# A nanobody at the surface of a CDI immunity protein

A phenylalanine on a loop marked out this site, offering an aromatic ring amid largely acidic surroundings. It belonged to the target, a CDI immunity protein domain-containing protein from Pseudomonadota. The binder was a 113-residue nanobody.

Target sequence: MKNNIFLNLNKKSINNNHFVISIFFETIYQFETKDTLLECFKNITTTGHFGVIGAQYEKIDATRWIGDYEEVNGFEYIDKAPSIYFSVGDDFNPEELIIPINLAYHYFNIAISDFLIAHPEYQKKCKEIQKTYSQTNCSLHET

Starting nanobody: DVQLVESGGGLVQPGGSLRLSCAASESILGDYKMAWYRQGPGEQRELVAVITNLGSSKYADSVKGRFTISRDNAKNMVYLLMSNLRPEDTAVYYCNRFRARPWGQGTQVTVSS

Here is the predicted structure of the unmutated complex.
Amino acid sequence: MKNNIFLNLNKKSINNNHFVISIFFETIYQFETKDTLLECFKNITTTGHFGVIGAQYEKIDATRWIGDYEEVNGFEYIDKAPSIYFSVGDDFNPEELIIPINLAYHYFNIAISDFLIAHPEYQKKCKEIQKTYSQTNCSLHET
Amino acid sequence: DVQLVESGGGLVQPGGSLRLSCAASESILGDYKMAWYRQGPGEQRELVAVITNLGSSKYADSVKGRFTISRDNAKNMVYLLMSNLRPEDTAVYYCNRFRARPWGQGTQVTVSS
């Protein structure tokens, strides 16, 4: 079992009661390759979806798919802002969460920074990916 | 907007086999976690199998060891190979990305002697 590296992400996500976010990154880090985790970091600003057994996200198309997300925690955000769906755990009985996409970008920026601290050899790739977060989010300031 | 068309259903005797196909109108299946669902007479729709873009799969307990999900991303296809079929497998089968409601009419599988 690999050590938990997402210390700063977990502080933020758990403080917000977003335990799904903490489990999502832990699942990928523990069971997938680092290259797969890099694809996860990259896809949120490109394709908008990513999935392995036990961990998935997908940007929500509220014009076509809103009925797919009824009863998910955070469903009320879909009408207020562009949103993203996460699921973790047993795919046949998952834990699920919807959050605004800008909050997801904030979490991803913290997560990739935690990853880079643990794996500094990935600095070039991680910095390239983080640039895409800046281009899709005009604010680089923390709250 | 991806369109998905299910096919390959039919009438089969208990113990028989069928292969269901799911054709996508676009090549985006390779990026999605895909699933097969089914809905029997008077039943709620249930998840049957999932497959990741890298080919890892998981099954409902009721079909483990009998059904196999697979994908061919070059052809934009997802398959469900069903073997040792039982009357309780009778249902309309649907394919879509994981968590999505069915978009197509599905394909009827009837297991009867």
């Amino acid at each position: 079992m690999k050590n938990n590296i997402f210390l700063n992400l977990n502080k933020k996500s758990i403080n917000n009661n977003h335990f799904v976010i903490s489990i999502f990154f832990e699942t990928i880090y523990q069971f997938e390759t680092k290259d797969t985790l890099l694809e996860c970091f990259k896809n949120i600003t490109t394709t908008g979806h990513f999935g392995v057994i036990g961990a998935q996200y997908e940007k929500i198309d509220a014009t076509r798919w809103i009925g797919d997300y009824e009863e998910v925690n955070g469903f009320e955000y879909i009408d207020k802002a562009p949103s993203i769906y996460f699921s973790v755990g047993d795919d046949f009985n998952p834990e699920e969460l919807i959050i605004p996409i800008n909050l997801a970008y904030h979490y991803f920026n913290i997560a990739i920074s935690d990853f880079l601290i643990a794996h500094p050899e990935y600095q070039k790739k991680c910095k390239e990916i983080q640039k895409t977060y800046s281009q899709t989010n005009c604010s680089l300031h923390e709250t | 907007d991806v369109q998905l068309v299910e096919s390959g259903g039919g009438l089969v005797q208990p113990g028989g086999s069928l292969r269901l196909s799911c054709a996508a109108s676009e090549s985006i299946l390779g990026d999605y976690k895909m699933a097969w669902y089914r809905q029997g007479p008077g039943e709620q729709r249930e998840l049957v199998a999932v497959i990741t873009n890298l080919g890892s799969s998981k099954y409902a307990d009721s079909v483990k060891g009998r059904f196999t999900i697979s994908r061919d991303n070059a052809k934009n296809m997802v398959y469900l190979l069903m073997s040792n079929l039982r009357p309780e497998d009778t249902a309309v089968y649907y394919c879509n990305r994981f968590r999505a409601r069915p978009w197509g009419q599905g394909t009827q599988v009837t297991v009867s002697s």

All structures and substitution effects were computed predictions, not measurements. Numbering runs sequentially along each chain and follows no antibody scheme.

In the starting model, that phenylalanine, target F92, lay against binder L47, K58 and A60. Of the binder's three recognition loops, CDR1 met target H49, V52 and D91, CDR2 covered target I53, and CDR3 paired its arginines with target acids. Each variant was compared with the baseline, the best design up to that point.

## CDR3 and its neighbouring loops

The CDR3 variant F98L, modelled with the target, appeared to bind far more weakly. F98 had rested against target Q56 and D91, whereas the leucine variant could not be placed reliably. A branched aliphatic side chain may have suited this polar patch less well than a flat ring.

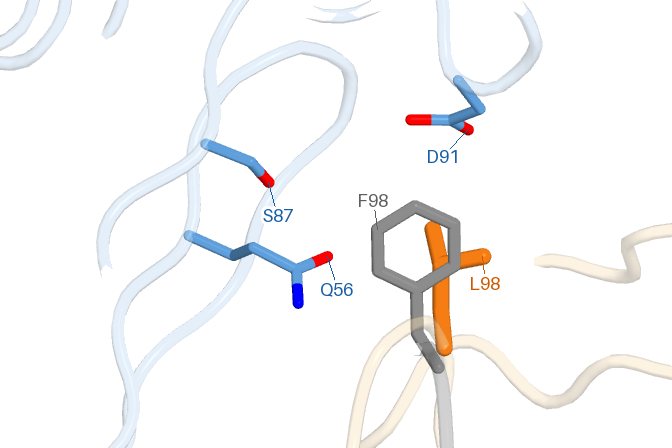
F98L beside target Q56, S87 and D91, with the old side chain gray, the new one orange and target residues blue. Dashes in these pictures mark polar contacts in a single prediction; the text follows the consensus of the predictions, so the two can differ.

K33L+V50M+R101G, one substitution in each CDR, counted as a heavy loss for predicted binding. K33 had formed a salt bridge with target D91 and a hydrogen bond to the backbone of target V52, while V50 had only grazed the surface. R101 had paired with target D68 and E70. No dependable complex emerged. Removing two positive charges plausibly hurt, although the individual effects could not be separated.

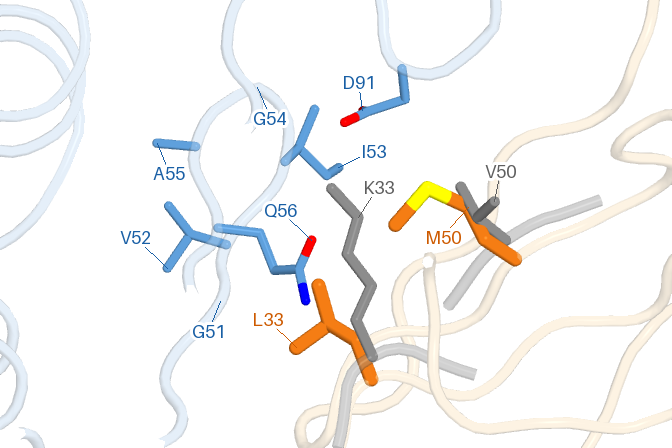
K33L and V50M near target V52, I53, Q56 and D91.

In silico, D31E+F98L+R101A lowered affinity. D31 in CDR1 had contacted target H49, and the other substitutions removed the ring at 98 and the salt-bridging group at 101. The modelled arrangement was too uncertain to explain why the loss was smaller than with F98L alone. The starting design remained the baseline.

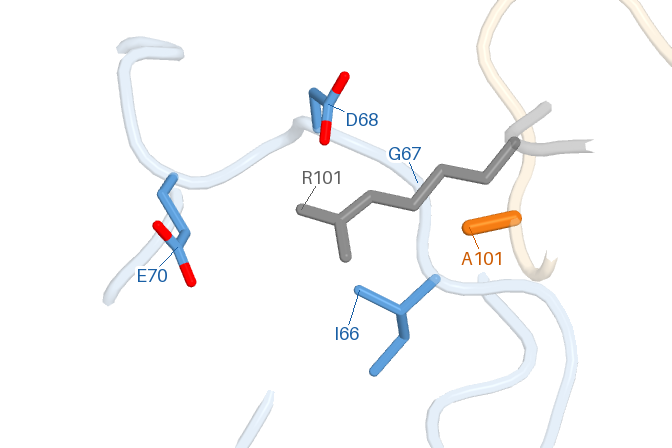
R101A beside target I66, G67, D68 and E70.

## The target loop at D91 and F92

Y59L in CDR2 was expected to strengthen the complex, and it entered the baseline. Tyrosine and leucine both merely brushed target F92, so the contacts did not explain the gain.

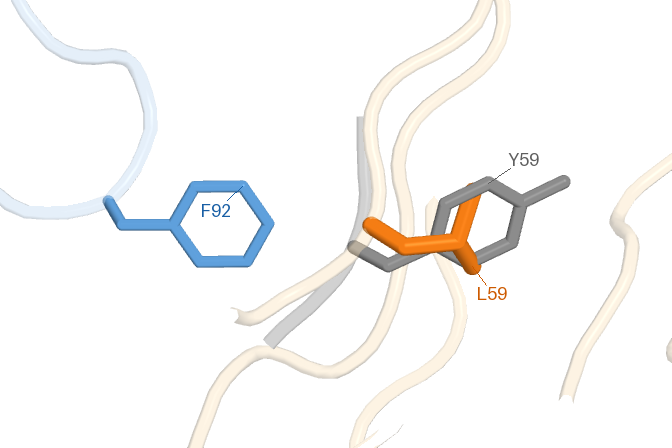
Y59L beside target F92.

K33L alone gave a binder predicted to be far looser than this baseline. Leucine could supply neither the salt bridge to target D91 nor the side-chain hydrogen bond to target V52, and no reliable binding mode remained. In this setting, the lysine apparently served as an anchor.

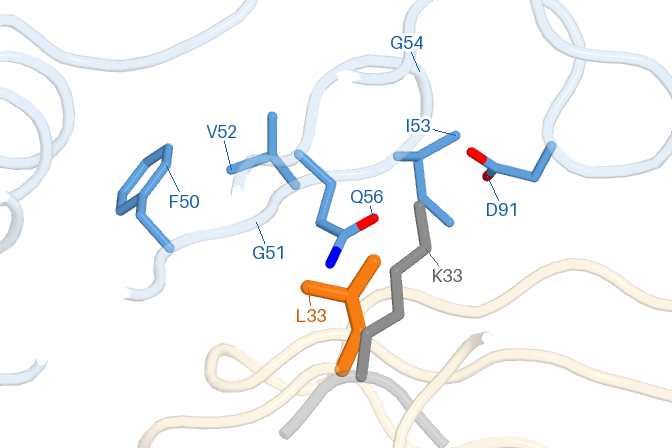
K33L among target G51, V52, Q56 and D91.

## The middle of CDR3

With F98N+A100V built in, the nanobody became a far tighter partner in the model, and both substitutions were carried forward. Where F98 had leaned on target Q56 and D91, N98 hydrogen-bonded to target E58. A100 had scarcely reached target D68, but V100 nestled against target E58, Y69 and Y85.

The binder also shifted, taking its Y32 from target H49 to target E39 and F50. An amide donating to a carboxylate and a valine meeting aromatic rings both made chemical sense, but this variant could not apportion the credit.

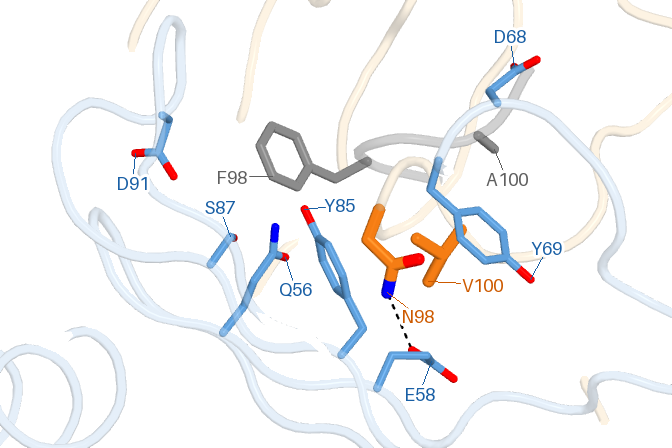
F98N+A100V with target Q56, E58, Y69, Y85 and D91.

Modelled in the complex, V100G seemed a weaker binder and was set aside. Glycine kept only glancing contact with target E58 and Y85 and lost target Y69. This suggested that the valine's packing mattered, although added loop flexibility may also have contributed.

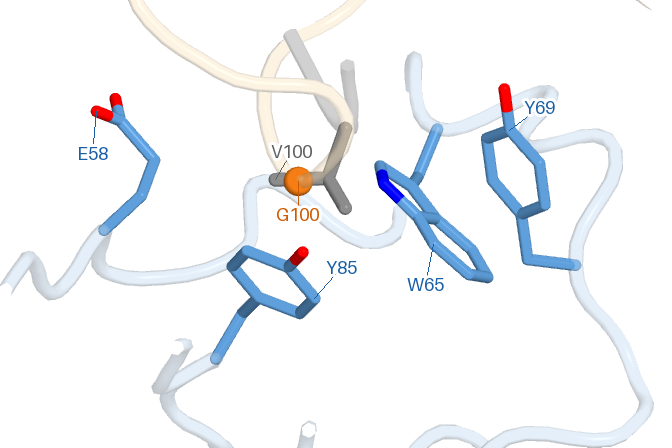
V100G beside target E58, W65, Y69 and Y85.

## Across the three CDRs

G30S+Y32N+K33L, all in CDR1, was a win for predicted binding and became the baseline. S30 lightly touched target H49, where glycine had made no lasting contact. N32 kept the tyrosine's contact with target F50 but gave up target E39 and G51. L33 lost the salt bridge to target D91, still lay against target G51 and V52, and formed a main-chain hydrogen bond with that glycine.

K33L had been very costly earlier. The shifted binding mode or the two neighbouring substitutions may have made the lysine dispensable, but leucine itself was not shown to be the source of the gain.

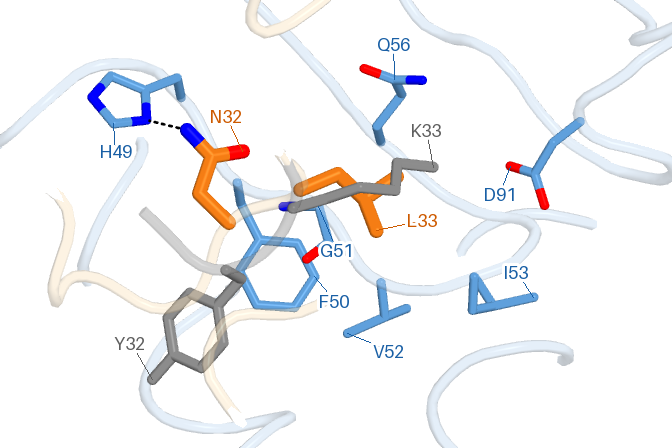
K33L and Y32N near target F50, G51, V52 and D91.

By computation, D31N+R97K+R99V sharply reduced affinity. N31 gained hydrogen bonds to target E39 and G51, where D31 by then had no steady partner. K97 preserved the salt bridge to target E58 but lost the arginine's contact with target H49. R99 had bridged to target E71 and E96, bonded to the backbone of target D68 and rested on target Y69, whereas valine only skimmed target Y85 and E96. Losing that network was the likeliest cause, though it was not isolated.

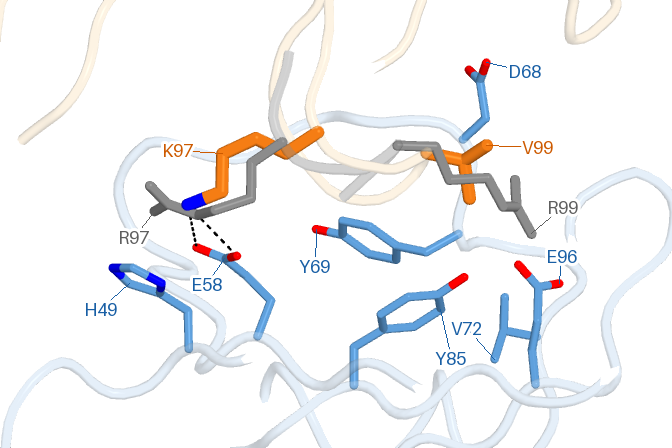
R99V and R97K with target H49, E58, D68, Y69 and E96.

L59N in CDR2 was predicted to bind about as well as the baseline, which kept its leucine. Both residues made only marginal contact with target F92, so this peripheral position did not seem to require a hydrophobic side chain.

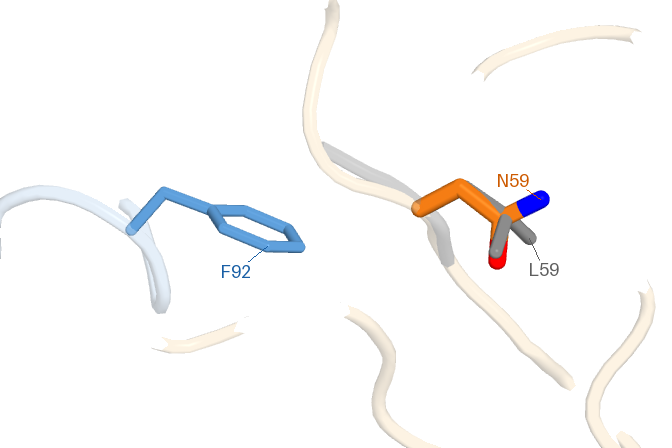
L59N beside target F92.

Introducing L33S+N98Y+V100I made the nanobody a far looser partner in the prediction, with no trustworthy placement. Serine shortened the side chain that had covered target G51 and V52, tyrosine replaced the amide bonded to target E58, and isoleucine added bulk where valine had met target Y69 and Y85. Lost packing in CDR1 and crowding in CDR3 were both possible causes.

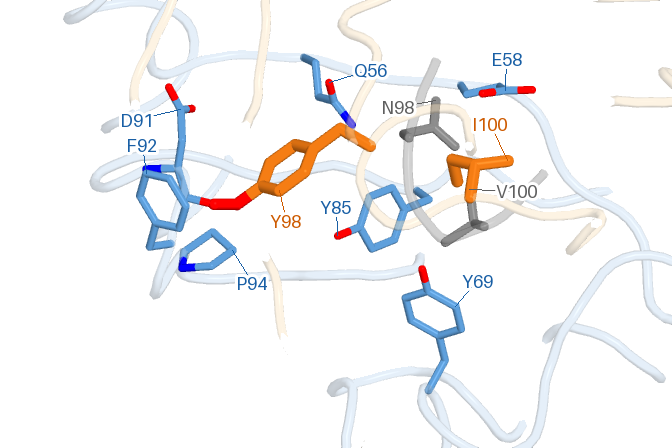
V100I and N98Y near target Q56, E58, Y69 and Y85.

The D31I+N32Y+N98F variant looked much weaker when modelled with the target. D31 had lacked a stable contact, N32 had touched target F50, and N98 had bonded to target E58, which a phenylalanine side chain could not do. No reliable structure was available to settle the cause. Two substitutions restored starting residues, a hint that residues once accommodated might no longer fit.

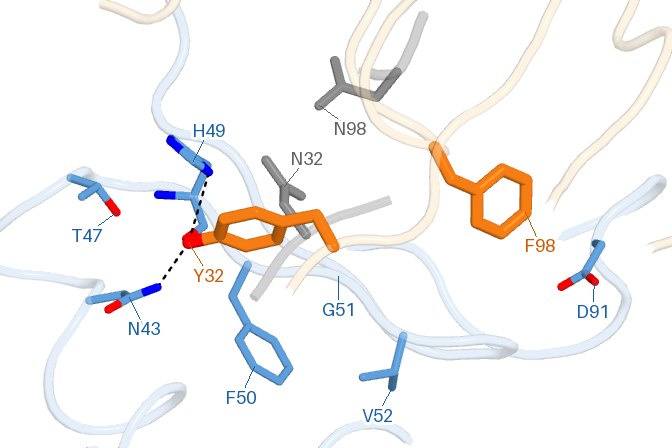
N32Y and N98F with target H49, F50, G51 and D91.

## The arginines of CDR3

R99E was expected to weaken the complex greatly. It put a negative charge where arginine had paired with target E71 and E96, and the binder no longer settled into a credible position. Lost salt bridges and charge repulsion were the natural reading, consistent with the earlier variant containing R99V.

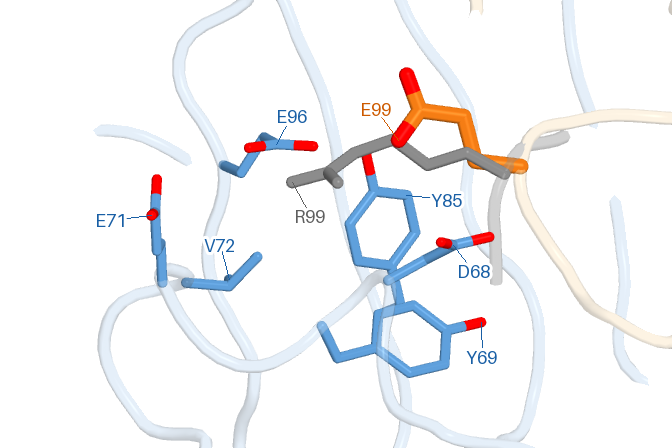
R99E among target D68, Y69, E71 and E96.

R101P left the binder far looser than the baseline in the calculation. R101, which by now lay against target E58, gave way to a proline touching target W65, I66 and Y69. These new contacts evidently did not compensate, perhaps because proline both removed a positive charge and constrained the backbone.

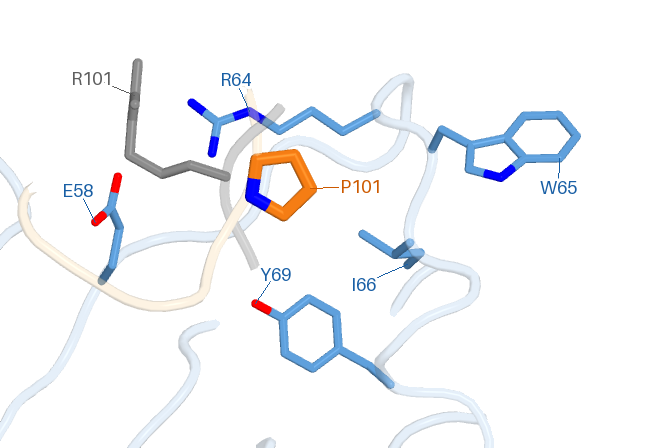
R101P beside target E58, W65, I66 and Y69.

With R101G in place, the nanobody was predicted to be a looser partner, though the loss was smaller than with proline. Glycine made only faint contact with target E58 and R64. Both results suggested that arginine's length or charge was useful here even without a salt bridge.

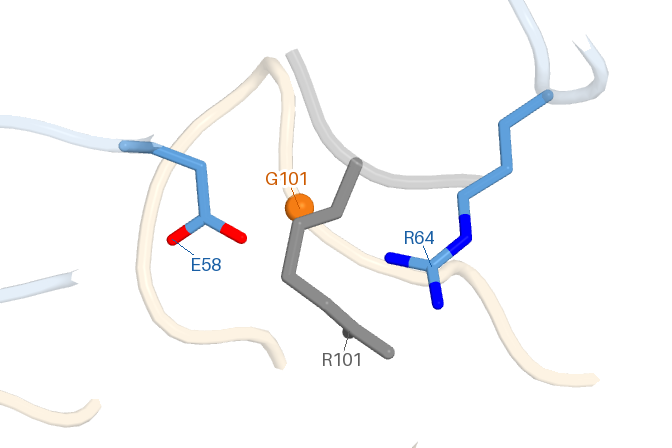
R101G beside target E58 and R64.

## The interface as a whole

The best design carried G30S+Y32N+K33L+Y59L+F98N+A100V. It was predicted to bind far better than the starting nanobody, and its interface was modelled with confidence.

Final nanobody: DVQLVESGGGLVQPGGSLRLSCAASESILSDNLMAWYRQGPGEQRELVAVITNLGSSKLADSVKGRFTISRDNAKNMVYLLMSNLRPEDTAVYYCNRNRVRPWGQGTQVTVSS

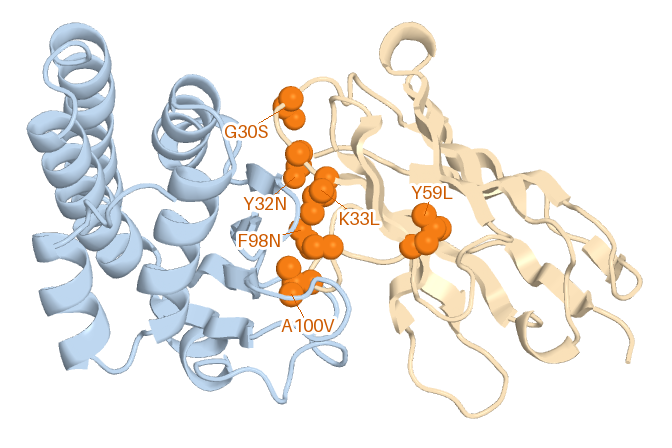
The whole final complex, with the target pale blue, the binder pale orange and side chains that differ from the start as orange spheres.

The predictions favored a positively charged CDR3 against the target's acids: R97 paired with target E58, R99 with target E71 and E96, and R101 lying alongside target E58. Between these arginines, they favored a compact hydrogen-bond donor, N98, and a small branched hydrophobic residue, V100, against target Y69 and Y85.

In CDR1, the preferred combination set N32 against target F50 and L33 along target G51 and V52. Binder L47, V50, T52, K58 and A60 together covered target I53 and F92, while binder R45 and K58 paired with target D68 and D90 respectively, although none of these was tested alone. Position 59 fared better with leucine than with tyrosine, and about equally with asparagine.

The predictions disfavored reversing the charge at 99, replacing the arginine at 101, stripping the side chain from 100, and combinations that put an aromatic ring back at 98. They accepted the loss of lysine at 33 only once CDR3 and the neighbouring CDR1 residues had also changed.